# Mutations in a minibinder against the type VI secretion tube protein Hcp

The binder covered an exposed strand edge and an adjoining, largely hydrophobic sheet surface on Hcp, a type VI secretion system tube protein from Burkholderiales. All structures and outcomes described here were computed, not measured.

Target sequence: MSTQIFLHIEVQGRNITGEATTSGYEGEIEVNSFELGMEVRGTSSQTGTTKRQLSYGNLSITKYYDKASVNLARALERDAVFDHLRLTVDQHRIETQQQKDQSPIMLIELFDGRIEKIDIKLNDGGDKGATIEESIEFSYRKLEVGYVPLDVARRRRQAGMTFSATLPAVD

Starting binder: MDLIVFDIRETYDDDDDDGDPDEEIDSRFVATRDNLEEVFRAIARAFRLVMRRAGRVTVKVELV

Predicted complex (target, then binder):
């Protein structure tokens, strides 16, 4: 069992700690899936407006219930603003020494948002036993999507391969 | 066996007033050691196109 999707979230200057033990992601939240979207409604001069209407889709994740769940629920209850949220997609493979280091990383970063919804579901696991899975939705004001290739010479992330899809606030 | 699957769904509006999308594109990537950059570029392209043409993009990522 290898975790390849990690969530870091900062609420009021404090990280919400999960249970990840993967090297480099210790204490982050392990994520099973996420979904992210954006909608832009076109504007037409025929309607007397030329403004674009940008609508951010909430980030939706699924994860198993863990120690972060209580603090996430508290942040929802308090309507707390998160300063920063980072999802990392990383195929961490120690056995692939021929690549000399870790795989490239994809990052999804959100800023200045809120936890909007938490749903908890008991999954019937059949012969594996039941699991508790939760779905969490996050709103945000800014989105960045990044790709971090490995620096062959230095074995560290390199900032030069970032695509920033900053979703501007309404003008 | 854990696979990461990226599903990118794009819909673009045209001047048709019935509300149905004129164009719908589904792209699916099974992440490998070598294709994550290609997946990133597909996402970035989709976001850029939606910003330009108006429409909707959804990215779903899951462990299978």

The binder's third strand paired with the Hcp backbone from Asn32 to Val40, while its helix lay across Hcp Met38, Met106, Tyr147 and Phe163. Each variant was made from, and compared with, the best design so far, called the reference. All mutations were in the binder; target residues are marked Hcp.

## Variant 1

Mutating valine 50 to leucine, methionine 51 to arginine and glutamate 62 to arginine gave a poorer predicted binder. Leu50 added contact with Hcp Glu39, and Arg62 still touched Hcp Ser33. Arg51, however, lost methionine's packing against Hcp Met38 and Leu54, a possible cost of placing charge beside hydrophobic residues.

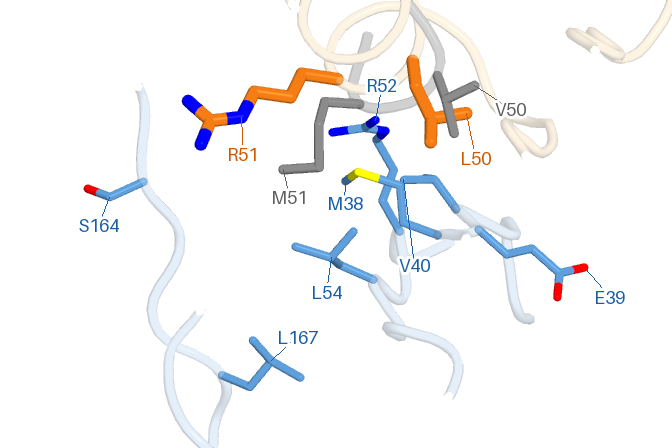
Methionine 51 to arginine and valine 50 to leucine (old side chains gray, new orange) near Hcp Met38, Val40 and Leu54 (blue). Throughout, dashed lines are the polar contacts of just the one model drawn; the description keeps to bonds found in a majority of the models.

## Variant 2

With phenylalanine 6 to tyrosine, alanine 54 to serine, glycine 55 to alanine and lysine 60 to leucine, the design ranked far worse. Phe6 had rested on Hcp Val89 and Met106, where a hydroxyl might be unwelcome, but no reliable pose emerged to support an explanation.

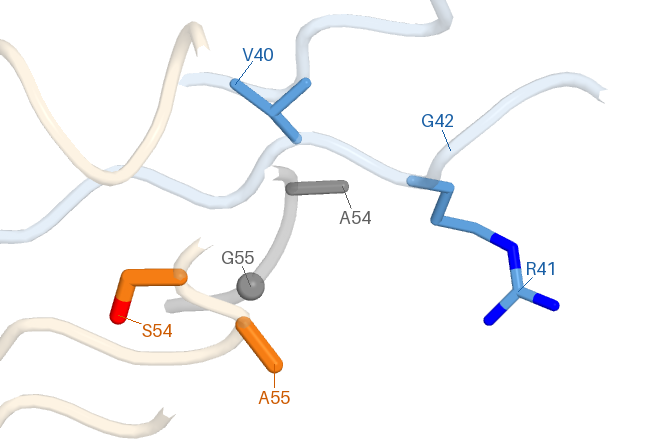
Alanine 54 to serine and glycine 55 to alanine, overlaid on the reference pose near Hcp Val40 and Arg41.

## Variant 3

Arginine 33 to glutamate, alanine 44 to glycine, alanine 54 to asparagine and threonine 58 to serine made the modelled interaction much weaker. Glu33 replaced a like-charge pairing with a salt bridge to Hcp Arg93, but Gly44 lost Hcp Phe163 and Asn54 lost Hcp Val40. Reduced packing and glycine's low helix propensity may have outweighed the electrostatic gain.

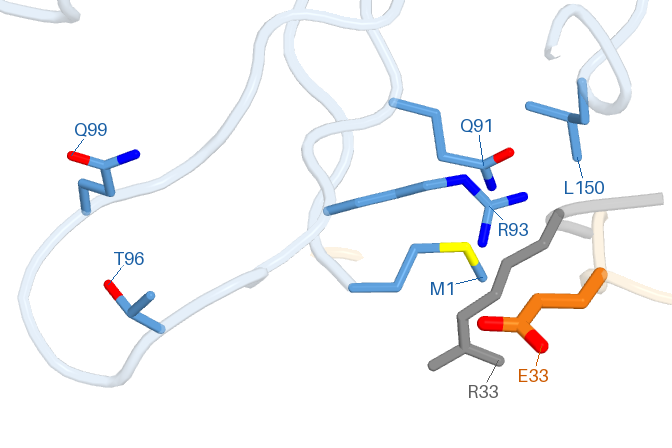
Arginine 33 to glutamate near Hcp Met1 and Arg93.

## Variant 4

Combining phenylalanine 6 to histidine, leucine 36 to arginine, arginine 48 to asparagine and methionine 51 to glutamate produced a far poorer predicted binder. Its placement was uncertain. Phe6, Leu36 and Met51 had all covered hydrophobic Hcp side chains, which polar replacements probably suited badly.

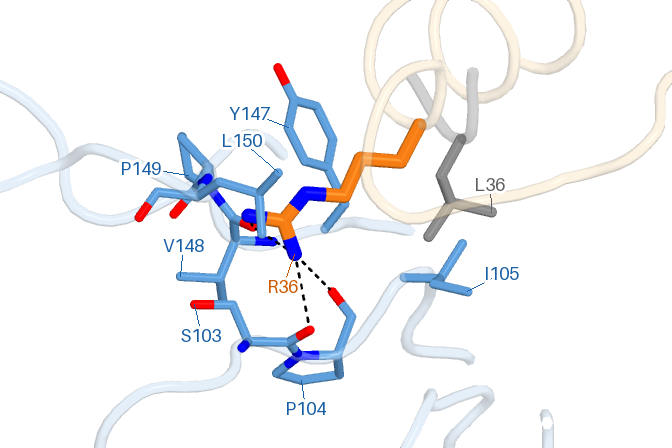
Leucine 36 to arginine near Hcp Pro104, Ile105 and Tyr147.

## Variant 5

The variant carrying phenylalanine 40 to valine, valine 50 to leucine, arginine 52 to glutamate and alanine 54 to isoleucine was predicted to bind far worse. Phe40 had spanned Hcp Val145, Tyr147 and Phe163, but without a dependable pose the cause remained unresolved.

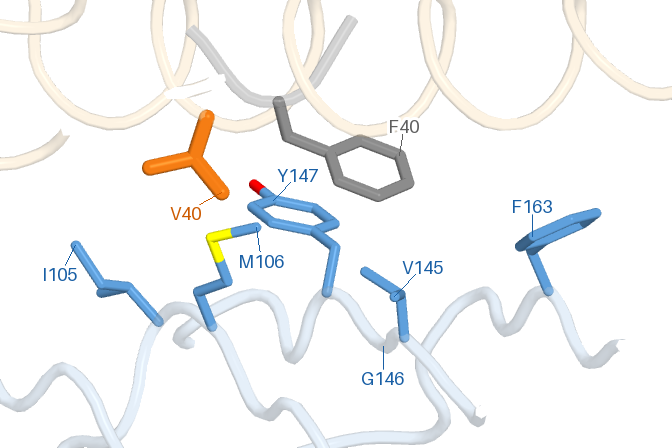
Phenylalanine 40 to valine near Hcp Val145, Tyr147 and Phe163.

## Variant 6

Aspartate 2 to proline, leucine 3 to arginine, arginine 33 to proline and valine 61 to glycine yielded a better predicted binder, which became the reference. Pro2 gained a backbone hydrogen bond to Hcp Thr3, which Arg3 only grazed. Pro33 removed the positive charge near Hcp Arg93 and packed against Hcp Gln91, Arg93 and Pro104; proline also tends to suit a helix's first turn. Gly61 gave up packing on Hcp Phe34 but kept their backbone bond. No single contribution was isolated.

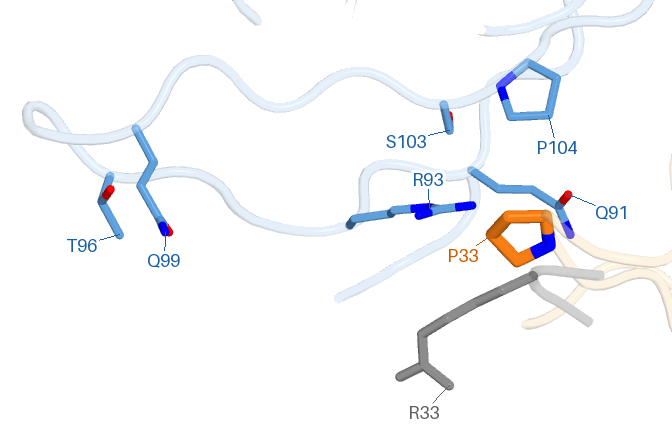
Arginine 33 to proline near Hcp Gln91, Arg93 and Pro104.

## Variant 7

After isoleucine 4 to phenylalanine, phenylalanine 47 to methionine and valine 57 to serine, the design ranked far worse and could not be placed reliably. A ring may have crowded Ile4's site against Hcp Ile5 and Val89, while serine offered less hydrophobic surface to Hcp Met38.

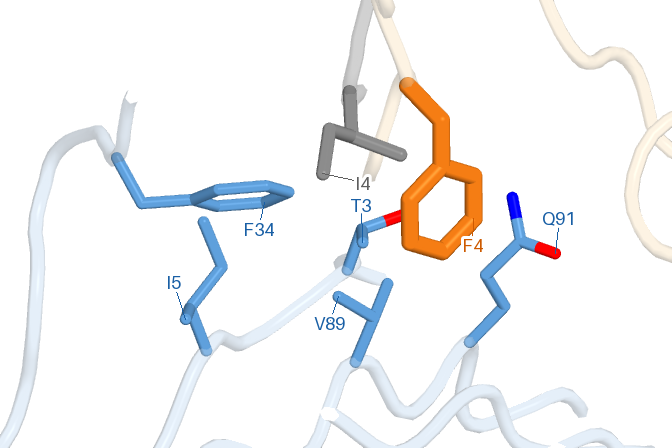
Isoleucine 4 to phenylalanine, overlaid on the reference pose near Hcp Ile5 and Val89.

## Variant 8

Methionine 1 to glycine, alanine 44 to valine and alanine 54 to aspartate strengthened the modelled interaction, and all were carried into the new reference. Asp54 kept alanine's contact with Hcp Val40, adding a salt bridge to Hcp Arg52 and a hydrogen bond to the Hcp Gly42 backbone. This charge match plausibly helped, although it was not tested alone. Val44 stayed on Hcp Phe163, now joined by binder Arg48 and Met51, while Gly1 remained peripheral.

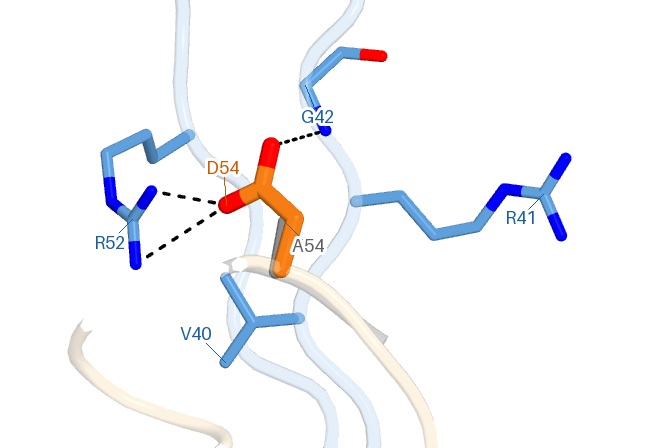
Alanine 54 to aspartate near Hcp Arg41, Gly42 and Arg52.

## Variant 9

Aspartate 34 to glutamate, leucine 36 to methionine and lysine 60 to threonine left predicted binding about the same, so the reference stayed. Glu34 lost the salt bridge to Hcp Arg93, perhaps offset by Met36 reaching Hcp Gln91 and Thr60 packing against Hcp Glu35.

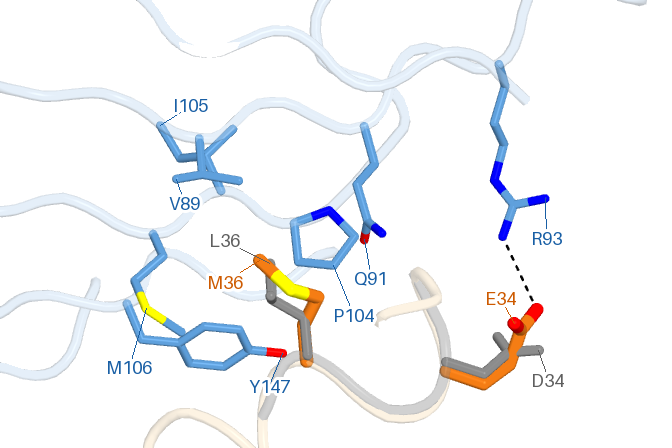
Leucine 36 to methionine and aspartate 34 to glutamate near Hcp Gln91, Arg93 and Met106.

## Variant 10

Proline 2 to aspartate, phenylalanine 6 to leucine and valine 57 to tyrosine gave a much poorer predicted binder with no trustworthy pose. Pro2 had bonded to Hcp Thr3, Phe6 had covered Hcp Phe34, Val89 and Met106, and Val57 had paired with Hcp Met38. Disturbing any of these could have mattered.

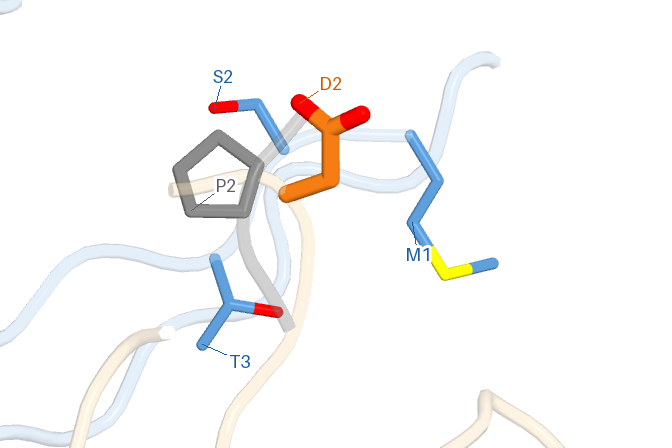
Proline 2 to aspartate near Hcp Ser2 and Thr3.

## Variant 11

With leucine 36 to methionine, arginine 48 to glutamate and methionine 51 to arginine, the variant ranked about level and was not kept. Met36 still covered Hcp Met106, and Glu48 still touched Hcp Phe163. Arg51 again lost Hcp Met38, but this time a hydrogen bond to Hcp Tyr56 may have compensated.

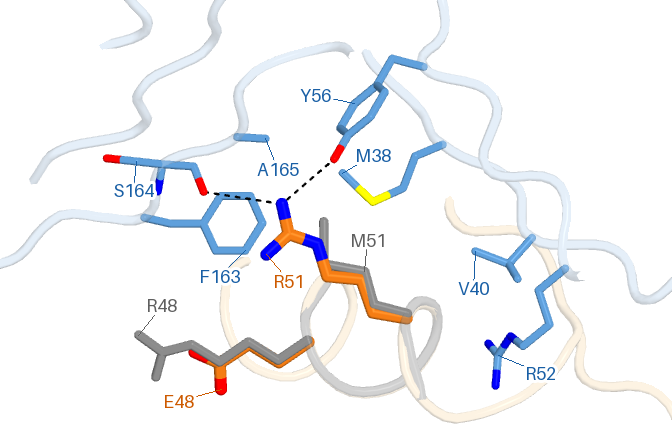
Methionine 51 to arginine and arginine 48 to glutamate near Hcp Tyr56 and Phe163.

## Variant 12

Proline 2 to serine, threonine 32 to leucine, arginine 41 to tyrosine and isoleucine 43 to valine weakened the modelled interaction. Ser2 retained only part of the hydrogen bonding to Hcp Thr3. The other mutated positions kept their partners, so the contacts explained little.

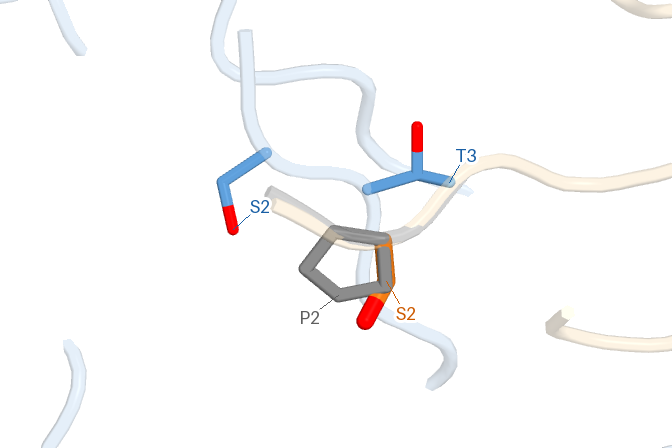
Proline 2 to serine near Hcp Ser2 and Thr3.

## Variant 13

A design with isoleucine 4 to valine, phenylalanine 40 to valine and arginine 52 to threonine was predicted to bind about as well as the reference, which was retained. Val4 kept isoleucine's partners. Val40 lost Hcp Val145 but held Hcp Tyr147 and gained Hcp Met106, suggesting that a ring was dispensable in this background.

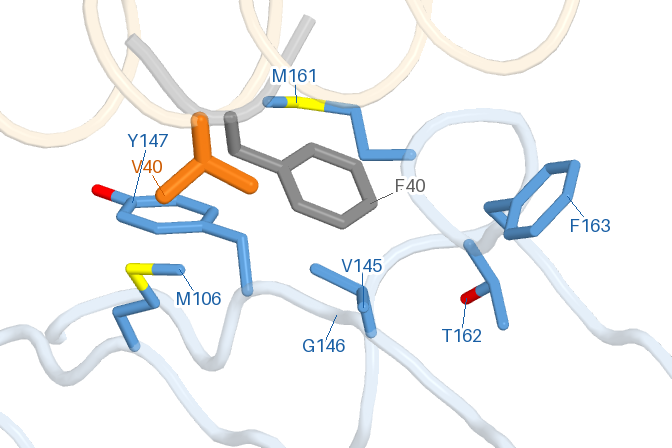
Phenylalanine 40 to valine near Hcp Met106, Tyr147 and Met161.

## Variant 14

Proline 2 to aspartate, glutamate 37 to methionine and lysine 60 to asparagine together ranked far worse, leaving the pose uncertain. Glu37 had lain against Hcp Tyr147 and Met161. The change shared with variant 10 hinted that Pro2 mattered, although the starting design had accommodated aspartate there.

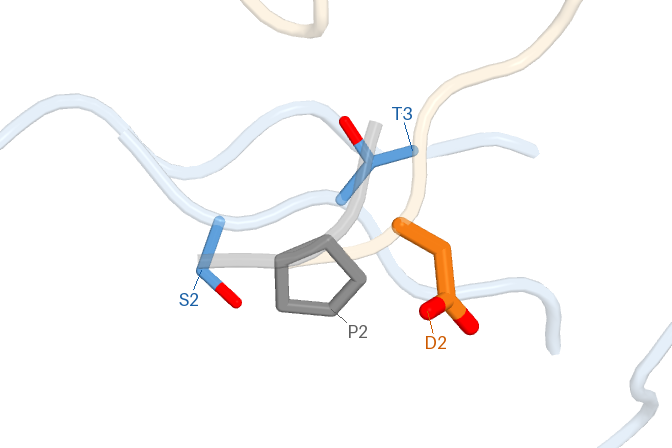
Proline 2 to aspartate, overlaid on the reference pose near Hcp Ser2 and Thr3.

## Variant 15

Glutamate 37 to leucine, phenylalanine 40 to tyrosine, valine 44 to leucine and glycine 55 to alanine made a poorer predicted binder. Tyr40 added hydrogen bonds to the Hcp backbone, and Ala55 stayed paired with Hcp Val40. However, Leu37 lost Hcp Met161, and binder positions 44, 47, 48 and 51 all lost Hcp Phe163, perhaps because of the added bulk.

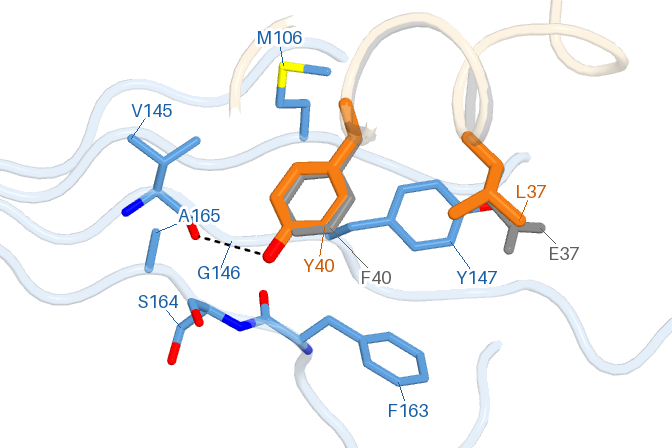
Phenylalanine 40 to tyrosine and glutamate 37 to leucine near Hcp Val145, Tyr147 and Phe163.

## Variant 16

Glutamate 37 to lysine, phenylalanine 47 to methionine and aspartate 54 to glutamine hardly altered the ranking, and the reference stood. Lys37 kept Hcp Tyr147, while Met47 exchanged Hcp Leu36 and Phe163 for Hcp Leu143. Gln54 still bonded to Hcp Gly42 but lacked the salt bridge, which therefore appeared nonessential.

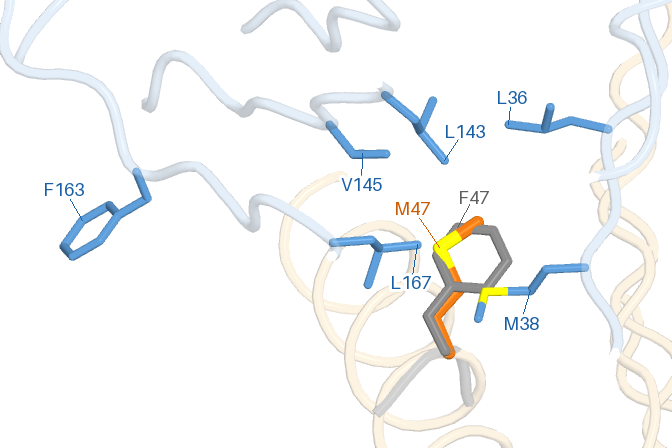
Phenylalanine 47 to methionine near Hcp Met38, Leu143 and Phe163.

## Variant 17

With methionine 51 to leucine, arginine 52 to glutamate, lysine 60 to threonine and glycine 61 to alanine, the design was predicted to bind worse. Leu51 traded Hcp Phe163 for Hcp Leu54. Ala61 packed against Hcp Phe34 while binder Phe6 lost that contact, and Pro2 lost its bonds to Hcp Thr3. The added methyl may have displaced the binder's first strand.

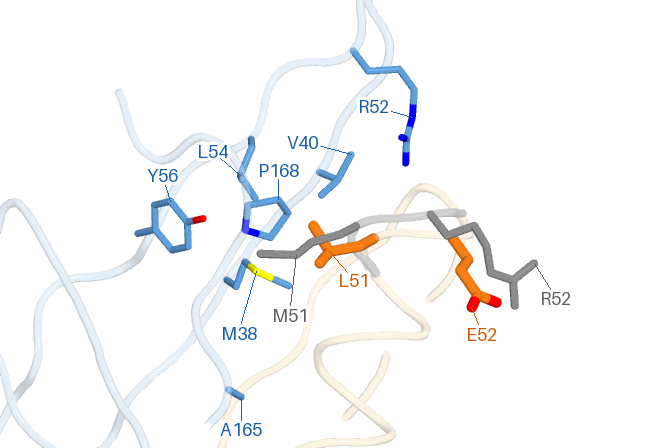
Methionine 51 to leucine and arginine 52 to glutamate near Hcp Met38, Arg52 and Leu54.

## Final design and target preferences

Variant 8, which included the mutations of variant 6, ranked best overall. It was a better predicted binder than the start, with a confidently modelled interface.

Final binder: GPRIVFDIRETYDDDDDDGDPDEEIDSRFVATPDNLEEVFRAIVRAFRLVMRRDGRVTVKGELV

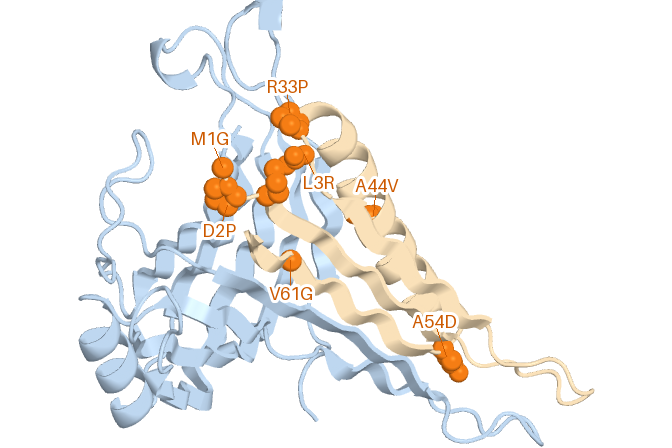
The final complex, with Hcp pale blue, the binder pale orange and side chains differing from the start as orange spheres.

The predictions favored backbone pairing between binder positions 55 to 63 and the Hcp strand edge, backed by hydrophobic side chains. These lay at binder positions 4 and 6 near Hcp Val89, at 36, 40 and 43 around Hcp Met106 and Tyr147, and at 44, 47 and 51 around Hcp Met38 and Phe163. Val4, Met36, Val40 and Met47 were tolerated in particular combinations.

At the margins, the predictions favored binder prolines at 2 and 33, glycine at 61, and a side chain at 54 able to hydrogen-bond to Hcp Gly42. They disfavored variants that replaced Pro2, Phe6, Gly55 or Val57, made several hydrophobic contact residues polar, or stripped the helix of its packing on Hcp Phe163. Because mutations always came in groups, these positional preferences remained inferences.